The target was a DUF4286 domain-containing protein from Bacteroidota, or possibly one domain of it.

Target sequence: MIIYNVTIQVDWSIHEDWLQWMNSVHIPETLNTGMFTHHRLVRLLEVEETDGPTYAVQYFTPTVFNYHQFKDNFSGYIRQKEIENWGDKMISFATVMQVVDEV

Starting nanobody, numbered sequentially along its chain: QVQLQESGGGLVQPGGSLRLSCTASESIDSDAIVGWYRQISGKERELVARIFLGVDKTDYSDSVKGRFTITRDNTKNTVYLQMNSLKRGDTAVYYCNARWLDPKGLYDIWGQGTQVTVSS

Structure prediction before any mutation:
Amino acid sequence: MIIYNVTIQVDWSIHEDWLQWMNSVHIPETLNTGMFTHHRLVRLLEVEETDGPTYAVQYFTPTVFNYHQFKDNFSGYIRQKEIENWGDKMISFATVMQVVDEV
Amino acid sequence: QVQLQESGGGLVQPGGSLRLSCTASESIDSDAIVGWYRQISGKERELVARIFLGVDKTDYSDSVKGRFTITRDNTKNTVYLQMNSLKRGDTAVYYCNARWLDPKGLYDIWGQGTQVTVSS
Repeated sequence: MIIYNVTIQVDWSIHEDWLQWMNSVHIPETLNTGMFTHHRLVRLLEVEETDGPTYAVQYFTPTVFNYHQFKDNFSGYIRQKEIENWGDKMISFATVMQVVDEV
Repeated sequence: QVQLQESGGGLVQPGGSLRLSCTASESIDSDAIVGWYRQISGKERELVARIFLGVDKTDYSDSVKGRFTITRDNTKNTVYLQMNSLKRGDTAVYYCNARWLDPKGLYDIWGQGTQVTVSS
């Protein structure tokens, strides 16, 4: 199991609108690529929030091949839409992880 | 620590051109937002141009659209501002800014500035 994790800080000024857009637009669009089976959206606790809250969205896929297909064919235009909507009021980084154990 | 160094400022006549450079002391995040800001004497710092490195998207303030161009050279860790058709109102200190997020947190780094003076 592979996790494509995106950690995102959002400006307080866009927080509620961004969260609604994440749930209604961005996450469905990412899942509709067919590369991921499901997602998890979490808010980071115990972090500095002066400039805004921090979230992580995790997308799950059985193979690294599906992640590479997403990266090569979809991630660019999805990222461009993020920037068109939110500019510099959201900022993020991604981490690709493999599940090594779970209960 | 990452440092930004601006260069290329100076004195130029109206209608002239300058190219500013912003060089990072080490490679920065490939998804960083790099921008040029200016401070006109007696005013607050304002955005001039920015580039979203991850997607190569650029934004310009209305006052510089069509005259200024922001570009990058990843091999030199450098972002440029080409300033054409300079006006007296472009006289300011120009600052470079880089912002990114990584596991250590948010980075928001400023250079010390370079003076641009447009005068006959």

All the structures and changes in binding described here came from computation, not from experiment.

## Mutant 1

We began with D31E and P103F, and the modelled interface improved. In CDR1, Asp31 had only grazed the target's Arg79, whereas the longer glutamate reached it and formed a salt bridge. In CDR3, Phe103 lay against the target's Phe93 as proline had, now offering an aromatic face. Either could have helped, and both were kept in the best design so far.

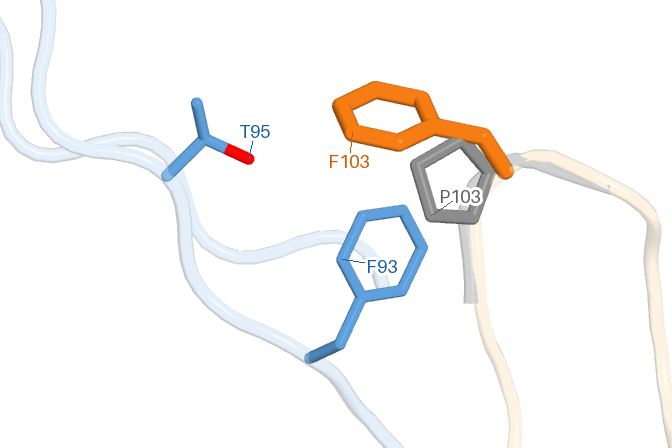
P103F is shown by the target's Phe93 and Thr95, with the old side chain gray, the new one orange and target residues blue. The close-ups each come from a single predicted structure, whose polar contacts are dashed; a bond that most other predictions lack is treated as absent in the text.

## Mutant 2

Adding G54V, K57M and D102S was expected to enhance affinity. In CDR2, Val54 brushed the target's helix at Arg79 and Ile83, where glycine had made no lasting contact. Met57 kept lysine's packing on Ile83 and extended it to Glu84. Ser102, like aspartate, hardly met the target. More nonpolar cover on the helix may explain the gain, although the binder's Val55 lost some packing there. This became the best design so far.

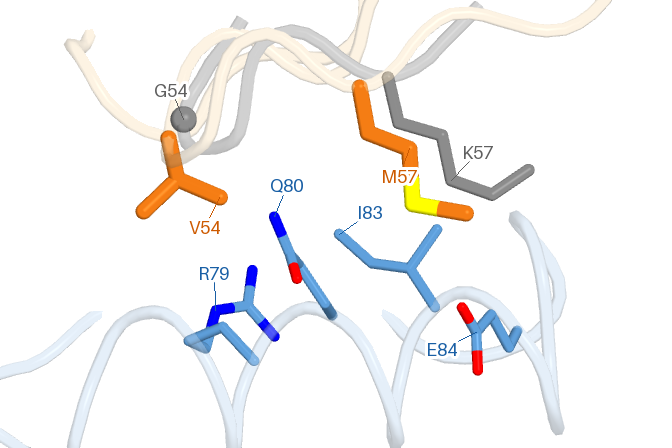
K57M and G54V are shown with the target's Arg79, Gln80, Ile83 and Glu84.

## Mutant 3

With E31Q and S102I, the modelled interface deteriorated sharply. Neutral Gln31 gave up the salt bridge to the target's Arg79 and rested on its Phe93 instead. Ile102 stayed at the fringe, adding greasy bulk with little to bury it against. Either might have been costly, and neither was kept.

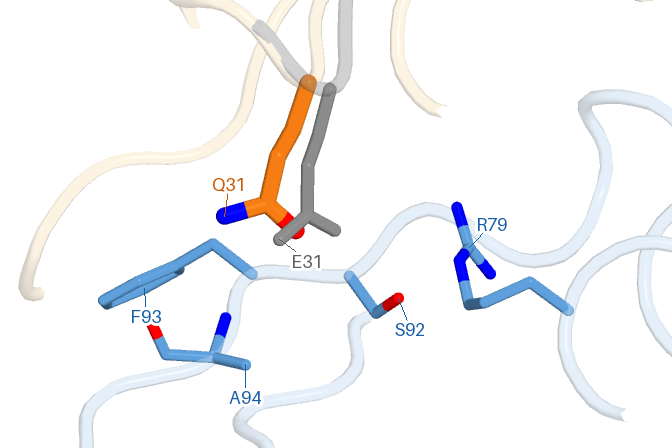
E31Q is shown with the target's Arg79, Ser92, Phe93 and Ala94.

## Mutant 4

I33L, F52Q and L101G together were expected to reduce affinity greatly, and no reliable complex emerged. The binder's Ile33 had rested on the target's Asp88, Phe52 on its Ile83 and Gly87, and Leu101 across its strands at Thr7 to Gln9 and Ile91 to Phe93. Stripping away so much nonpolar surface plausibly undid the fit, so we moved on without these replacements.

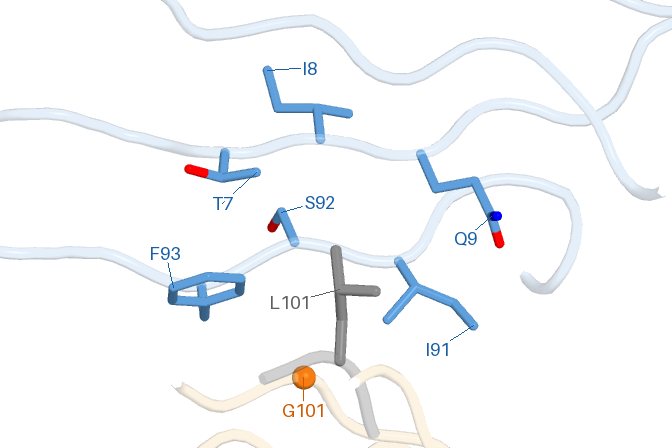
L101G is shown with the target's Thr7 to Gln9 and Ile91 to Phe93.

## Mutant 5

The modelled interface deteriorated with E31Q and R99W. Gln31 held the target's Arg79 by a hydrogen bond in place of a salt bridge. In CDR3, Arg99 had gripped both the charge and the backbone of the target's Asp88, while tryptophan merely leaned on Asp88 and Ile91. The added packing apparently could not repay the polar losses, and the pair was dropped.

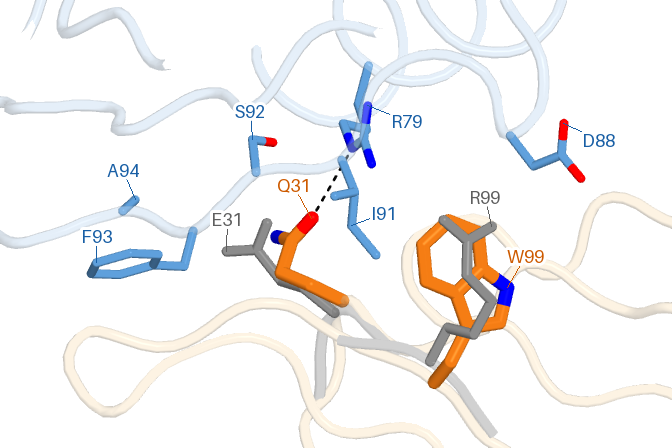
E31Q and R99W are shown with target residues including Arg79, Asp88 and Ile91.

## Mutant 6

F103Y and L106M left the modelled interface essentially unchanged. Tyr103 loosened its hold on the target's Phe93, while Met106, also in CDR3, kept leucine's contact with the target's Ile91 and reached Gln9. Small losses and gains may have cancelled. The best design so far stayed in place.

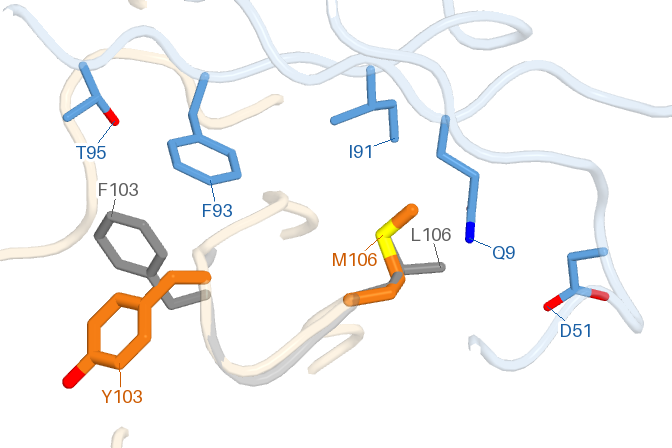
L106M and F103Y are shown with target residues including Gln9, Ile91 and Phe93.

## Mutant 7

A large drop in affinity was expected from I33L and L106R. Yet Leu33 still met the target's Asp88, and Arg106 kept Ile91 while adding a hydrogen bond to Gln9 and a salt bridge to Asp51. The binder's Leu101, however, left the target's Thr7 and Ile8 and gained contacts with Asp88 and the Ser92 backbone. That shift may have outweighed the new bonds. We discarded the mutant.

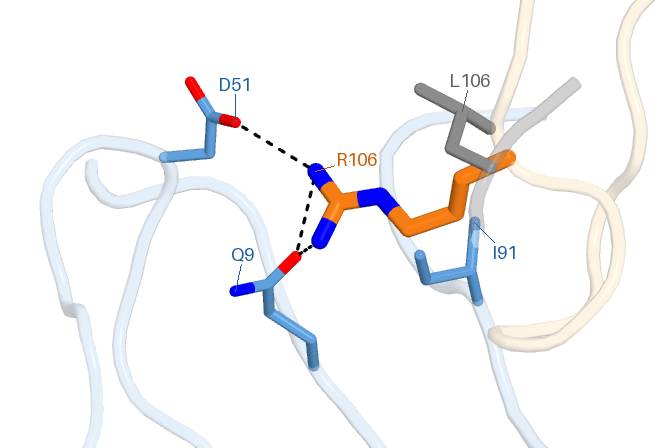
L106R is shown by the target's Gln9, Asp51 and Ile91, with the old binder laid onto the new pose.

## Mutant 8

R50H and L101W were expected to reduce affinity and were set aside. In CDR2, His50 touched the target's Asp88 without arginine's salt bridge. Trp101 covered leucine's whole patch and reached the target's Thr54, but the binder's Arg99 lost its own bridge to Asp88, and Leu106 left the target's Ile91. Perhaps the large ring displaced its neighbours, leaving Asp88 without a charged partner.

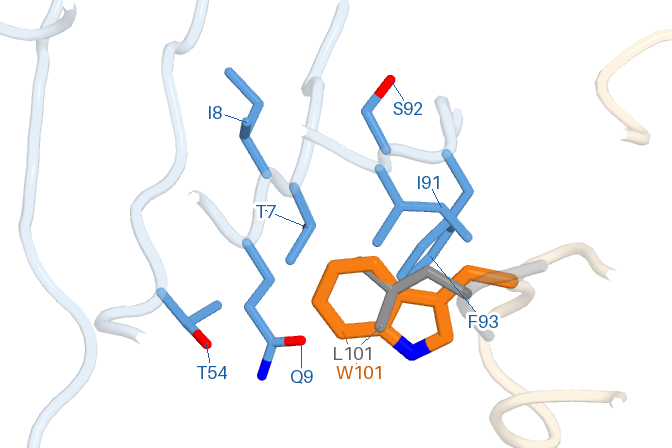
L101W is shown with the target's Thr7 to Gln9, Thr54 and Ile91 to Phe93.

## Mutant 9

Little change in affinity was expected from R50L and L106E. Leu50 packed on the target's Asp88 without a salt bridge, so that bond seemed dispensable. Glu106 retained the target's Ile91 but put a negative charge near its Asp51. Repulsion there may have masked a benefit elsewhere, and the pair was not adopted.

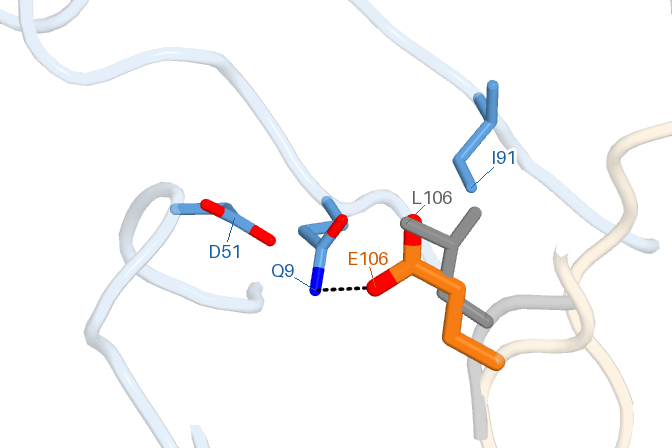
L106E is shown with the target's Gln9, Asp51 and Ile91.

## Mutant 10

Under I33Y, R50K and V55S, the modelled interface deteriorated badly. Tyr33 added hydrogen bonds to the target's backbone at Gly87 and Met90, and Lys50 preserved the bridge to Asp88. Ser55 lost valine's packing on the target's Gln80 and only skimmed Ile83. That loss or tyrosine's bulk could have mattered, but the contacts did not settle it. None was retained.

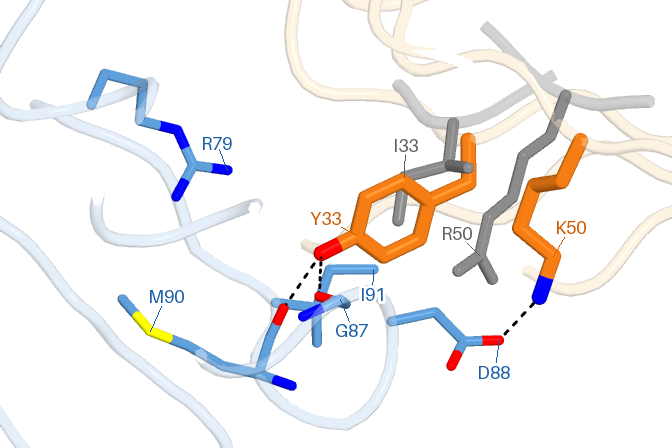
I33Y and R50K are shown with target residues including Gly87, Asp88 and Met90.

## Mutant 11

E31P and F103K were expected to reduce affinity severely, leaving no trustworthy pose and nothing to keep. Proline could not reproduce Glu31's bridge to the target's Arg79 and would constrain CDR1. Lysine put a charge where Phe103 had met the target's Phe93, probably a poor match for that nonpolar ring.

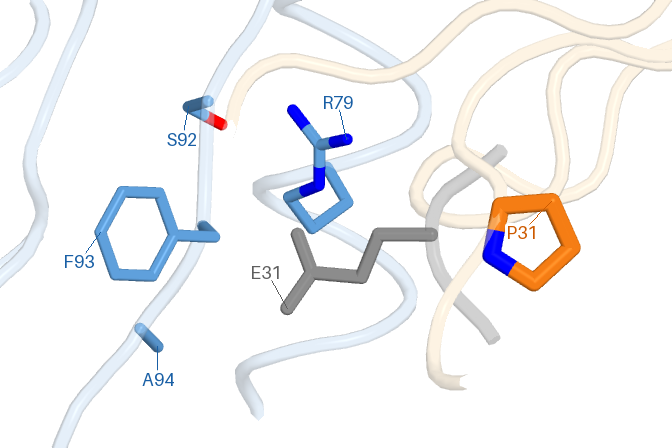
E31P is laid onto the earlier design's pose, by the target's Arg79 and Ser92 to Ala94.

## Mutant 12

The modelled interface held about steady with L101M, F103L and L106H, which were not taken forward. Met101 covered leucine's patch except for the target's Ser92, and Leu103 still lay against Phe93. His106 traded packing on the target's Ile91 for a hydrogen bond to Gln9. The strands seemed to accept other medium-sized nonpolar side chains from positions 101 and 103.

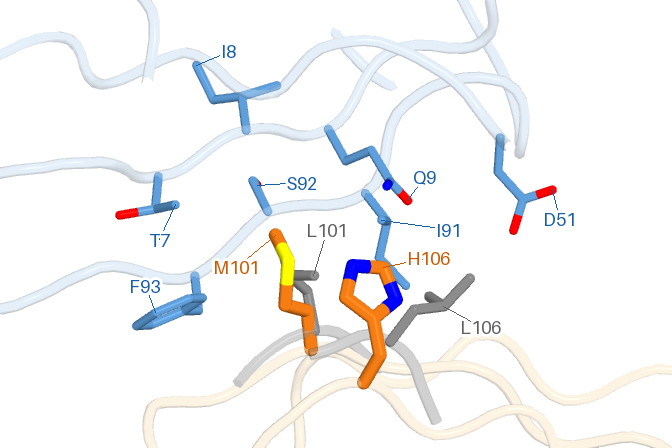
L101M and L106H are shown with target residues including Gln9, Ile91 and Phe93.

## Mutant 13

Combining R50L, R99S and S102V was expected to reduce affinity drastically, and the nanobody could not be placed with confidence. Both arginines that had paired with the target's Asp88 were gone. Because R50L had been tolerated in mutant 9, suspicion fell on losing Arg99 as well, though the peripheral Val102 could not be cleared. We rejected the combination.

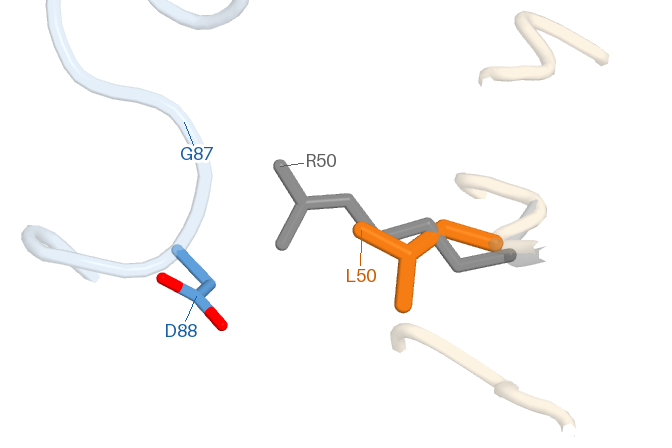
R50L is laid onto the earlier design's pose, by the target's Gly87 and Asp88.

## Mutant 14

E31I, V54I and R99N brought a steep fall in expected affinity, without a dependable structure. Ile31 could not pair with the target's Arg79, Ile54 enlarged a residue at the helix's edge, and Asn99 lacked arginine's reach and charge for Asp88. The damage could not be assigned to one replacement, and all were abandoned.

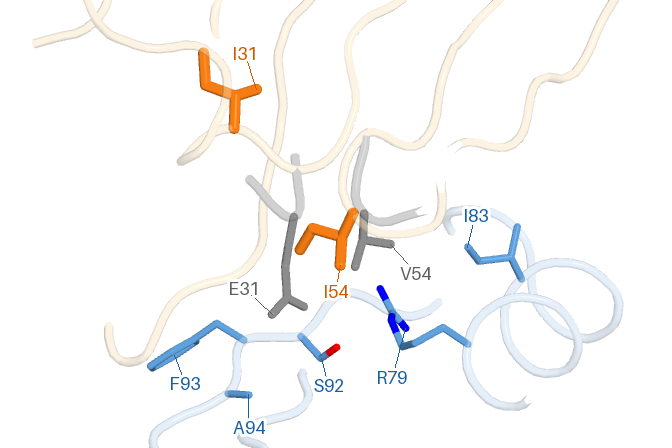
V54I and E31I are laid onto the earlier design's pose, by target residues including Arg79, Ile83 and Phe93.

## Mutant 15

The modelled interface deteriorated markedly on introducing E31N, V55P and S102G. Asn31 bonded to the target's Ser92 backbone instead of Arg79. Pro55 touched more of the helix than valine had, though the binder's Met57 lost the target's Glu84. Gly102 remained peripheral. Proline and glycine may have upset the loops' conformations, and the best design so far stood.

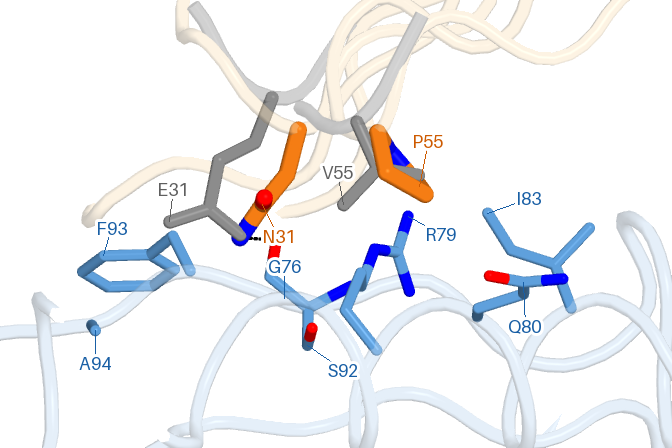
V55P and E31N are shown with target residues including Arg79, Gln80, Ile83 and Ser92.

## Mutant 16

V55P with R99K was expected to reduce affinity substantially. Lys99 kept the salt bridge to the target's Asp88 and touched Ile91, but lost arginine's backbone hydrogen bond. Pro55 met the target's Arg79 and Ile83 instead of Gln80, while the binder's Glu31 lost its bridge and Met57 again left Glu84. Preserving the charge was apparently insufficient alongside this proline, so neither stayed.

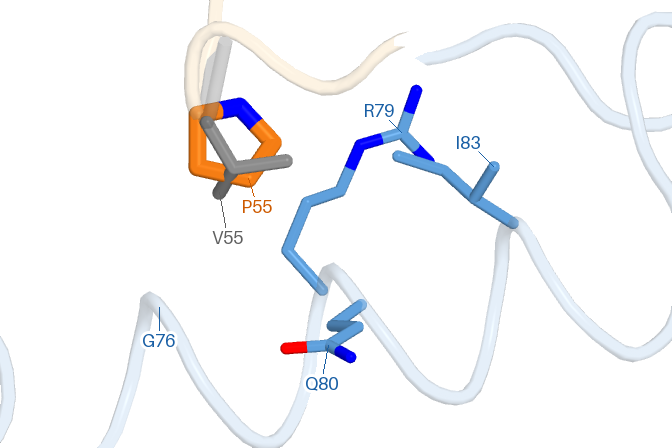
V55P is shown with the target's Gly76, Arg79, Gln80 and Ile83.

## Mutant 17

With D29S and R50L, the modelled interface improved. Position 29 in CDR1 made no lasting contact before or after. Leu50 packed on the target's Asp88, leaving the charge pairing to the binder's Arg99. The binder's Glu31 exchanged its Arg79 bridge for packing on the target's Phe93 and a hydrogen bond to the Ala94 backbone, and Ile33 gained the target's Ile91. Closer seating on this strand may explain the benefit. This became the best design so far.

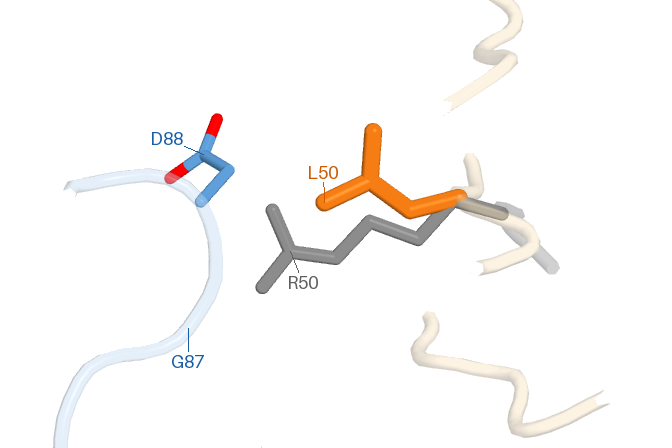
R50L is shown with the target's Gly87 and Asp88.

## Mutant 18

V54G and M57K restored two starting residues, and the modelled interface deteriorated heavily. Gly54 made no lasting contact, and Lys57 kept the target's Ile83 but lost Gln80 and Glu84. The binder's Glu31 also let go of the target's Phe93 and Ala94. This supported the value of Val54 and Met57 as a pair, and both were retained.

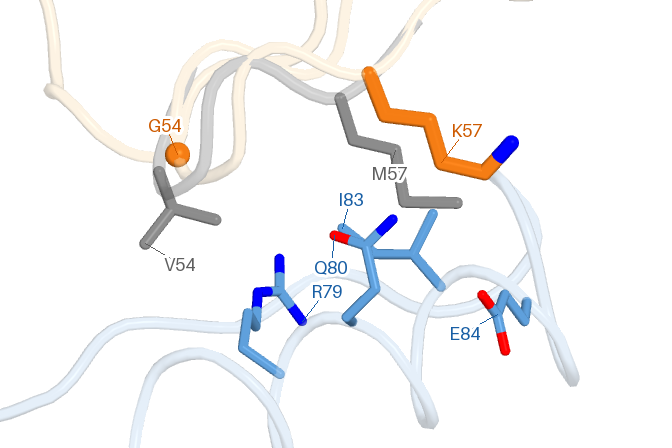
M57K and V54G are shown with the target's Arg79, Gln80, Ile83 and Glu84.

## What the predictions favored

The overall best was mutant 17, carrying D29S, D31E, R50L, G54V, K57M, D102S and P103F. Its complex was modelled with confidence, and it was expected to enhance affinity greatly over the start.

Final sequence: QVQLQESGGGLVQPGGSLRLSCTASESISSEAIVGWYRQISGKERELVALIFLVVDMTDYSDSVKGRFTITRDNTKNTVYLQMNSLKRGDTAVYYCNARWLSFKGLYDIWGQGTQVTVSS

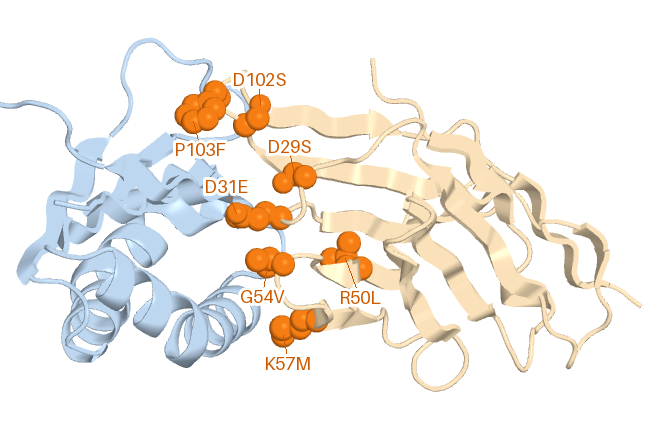
The final complex is shown with the target pale blue, the binder pale orange and side chains that differ from the start as orange spheres.

Since replacements always came in groups, single-position preferences remained inferences. On the target's strands, the predictions favored medium-sized nonpolar residues: leucine or methionine at binder position 101, with Phe103 or leucine against the target's Phe93. Position 106, by the target's Ile91, was more forgiving. Glutamate served best at 31, even without its salt bridge.

At the target's Asp88, they favored one arginine, at binder position 99, holding both side chain and backbone, with Ile33 and Leu50 packed nearby. On the helix around the target's Gln80 and Ile83, they favored nonpolar cover from the binder's Phe52, Val55 and Met57, with Val54 at the edge.

The changes to avoid, on this evidence, were replacing the binder's Arg99, Ile33, Val55 or Ser102, putting glycine or tryptophan at 101, and putting lysine at 103. Extra polar bonds were no guarantee, and the predictions favored designs that kept the strands, the Asp88 loop and the helix engaged together.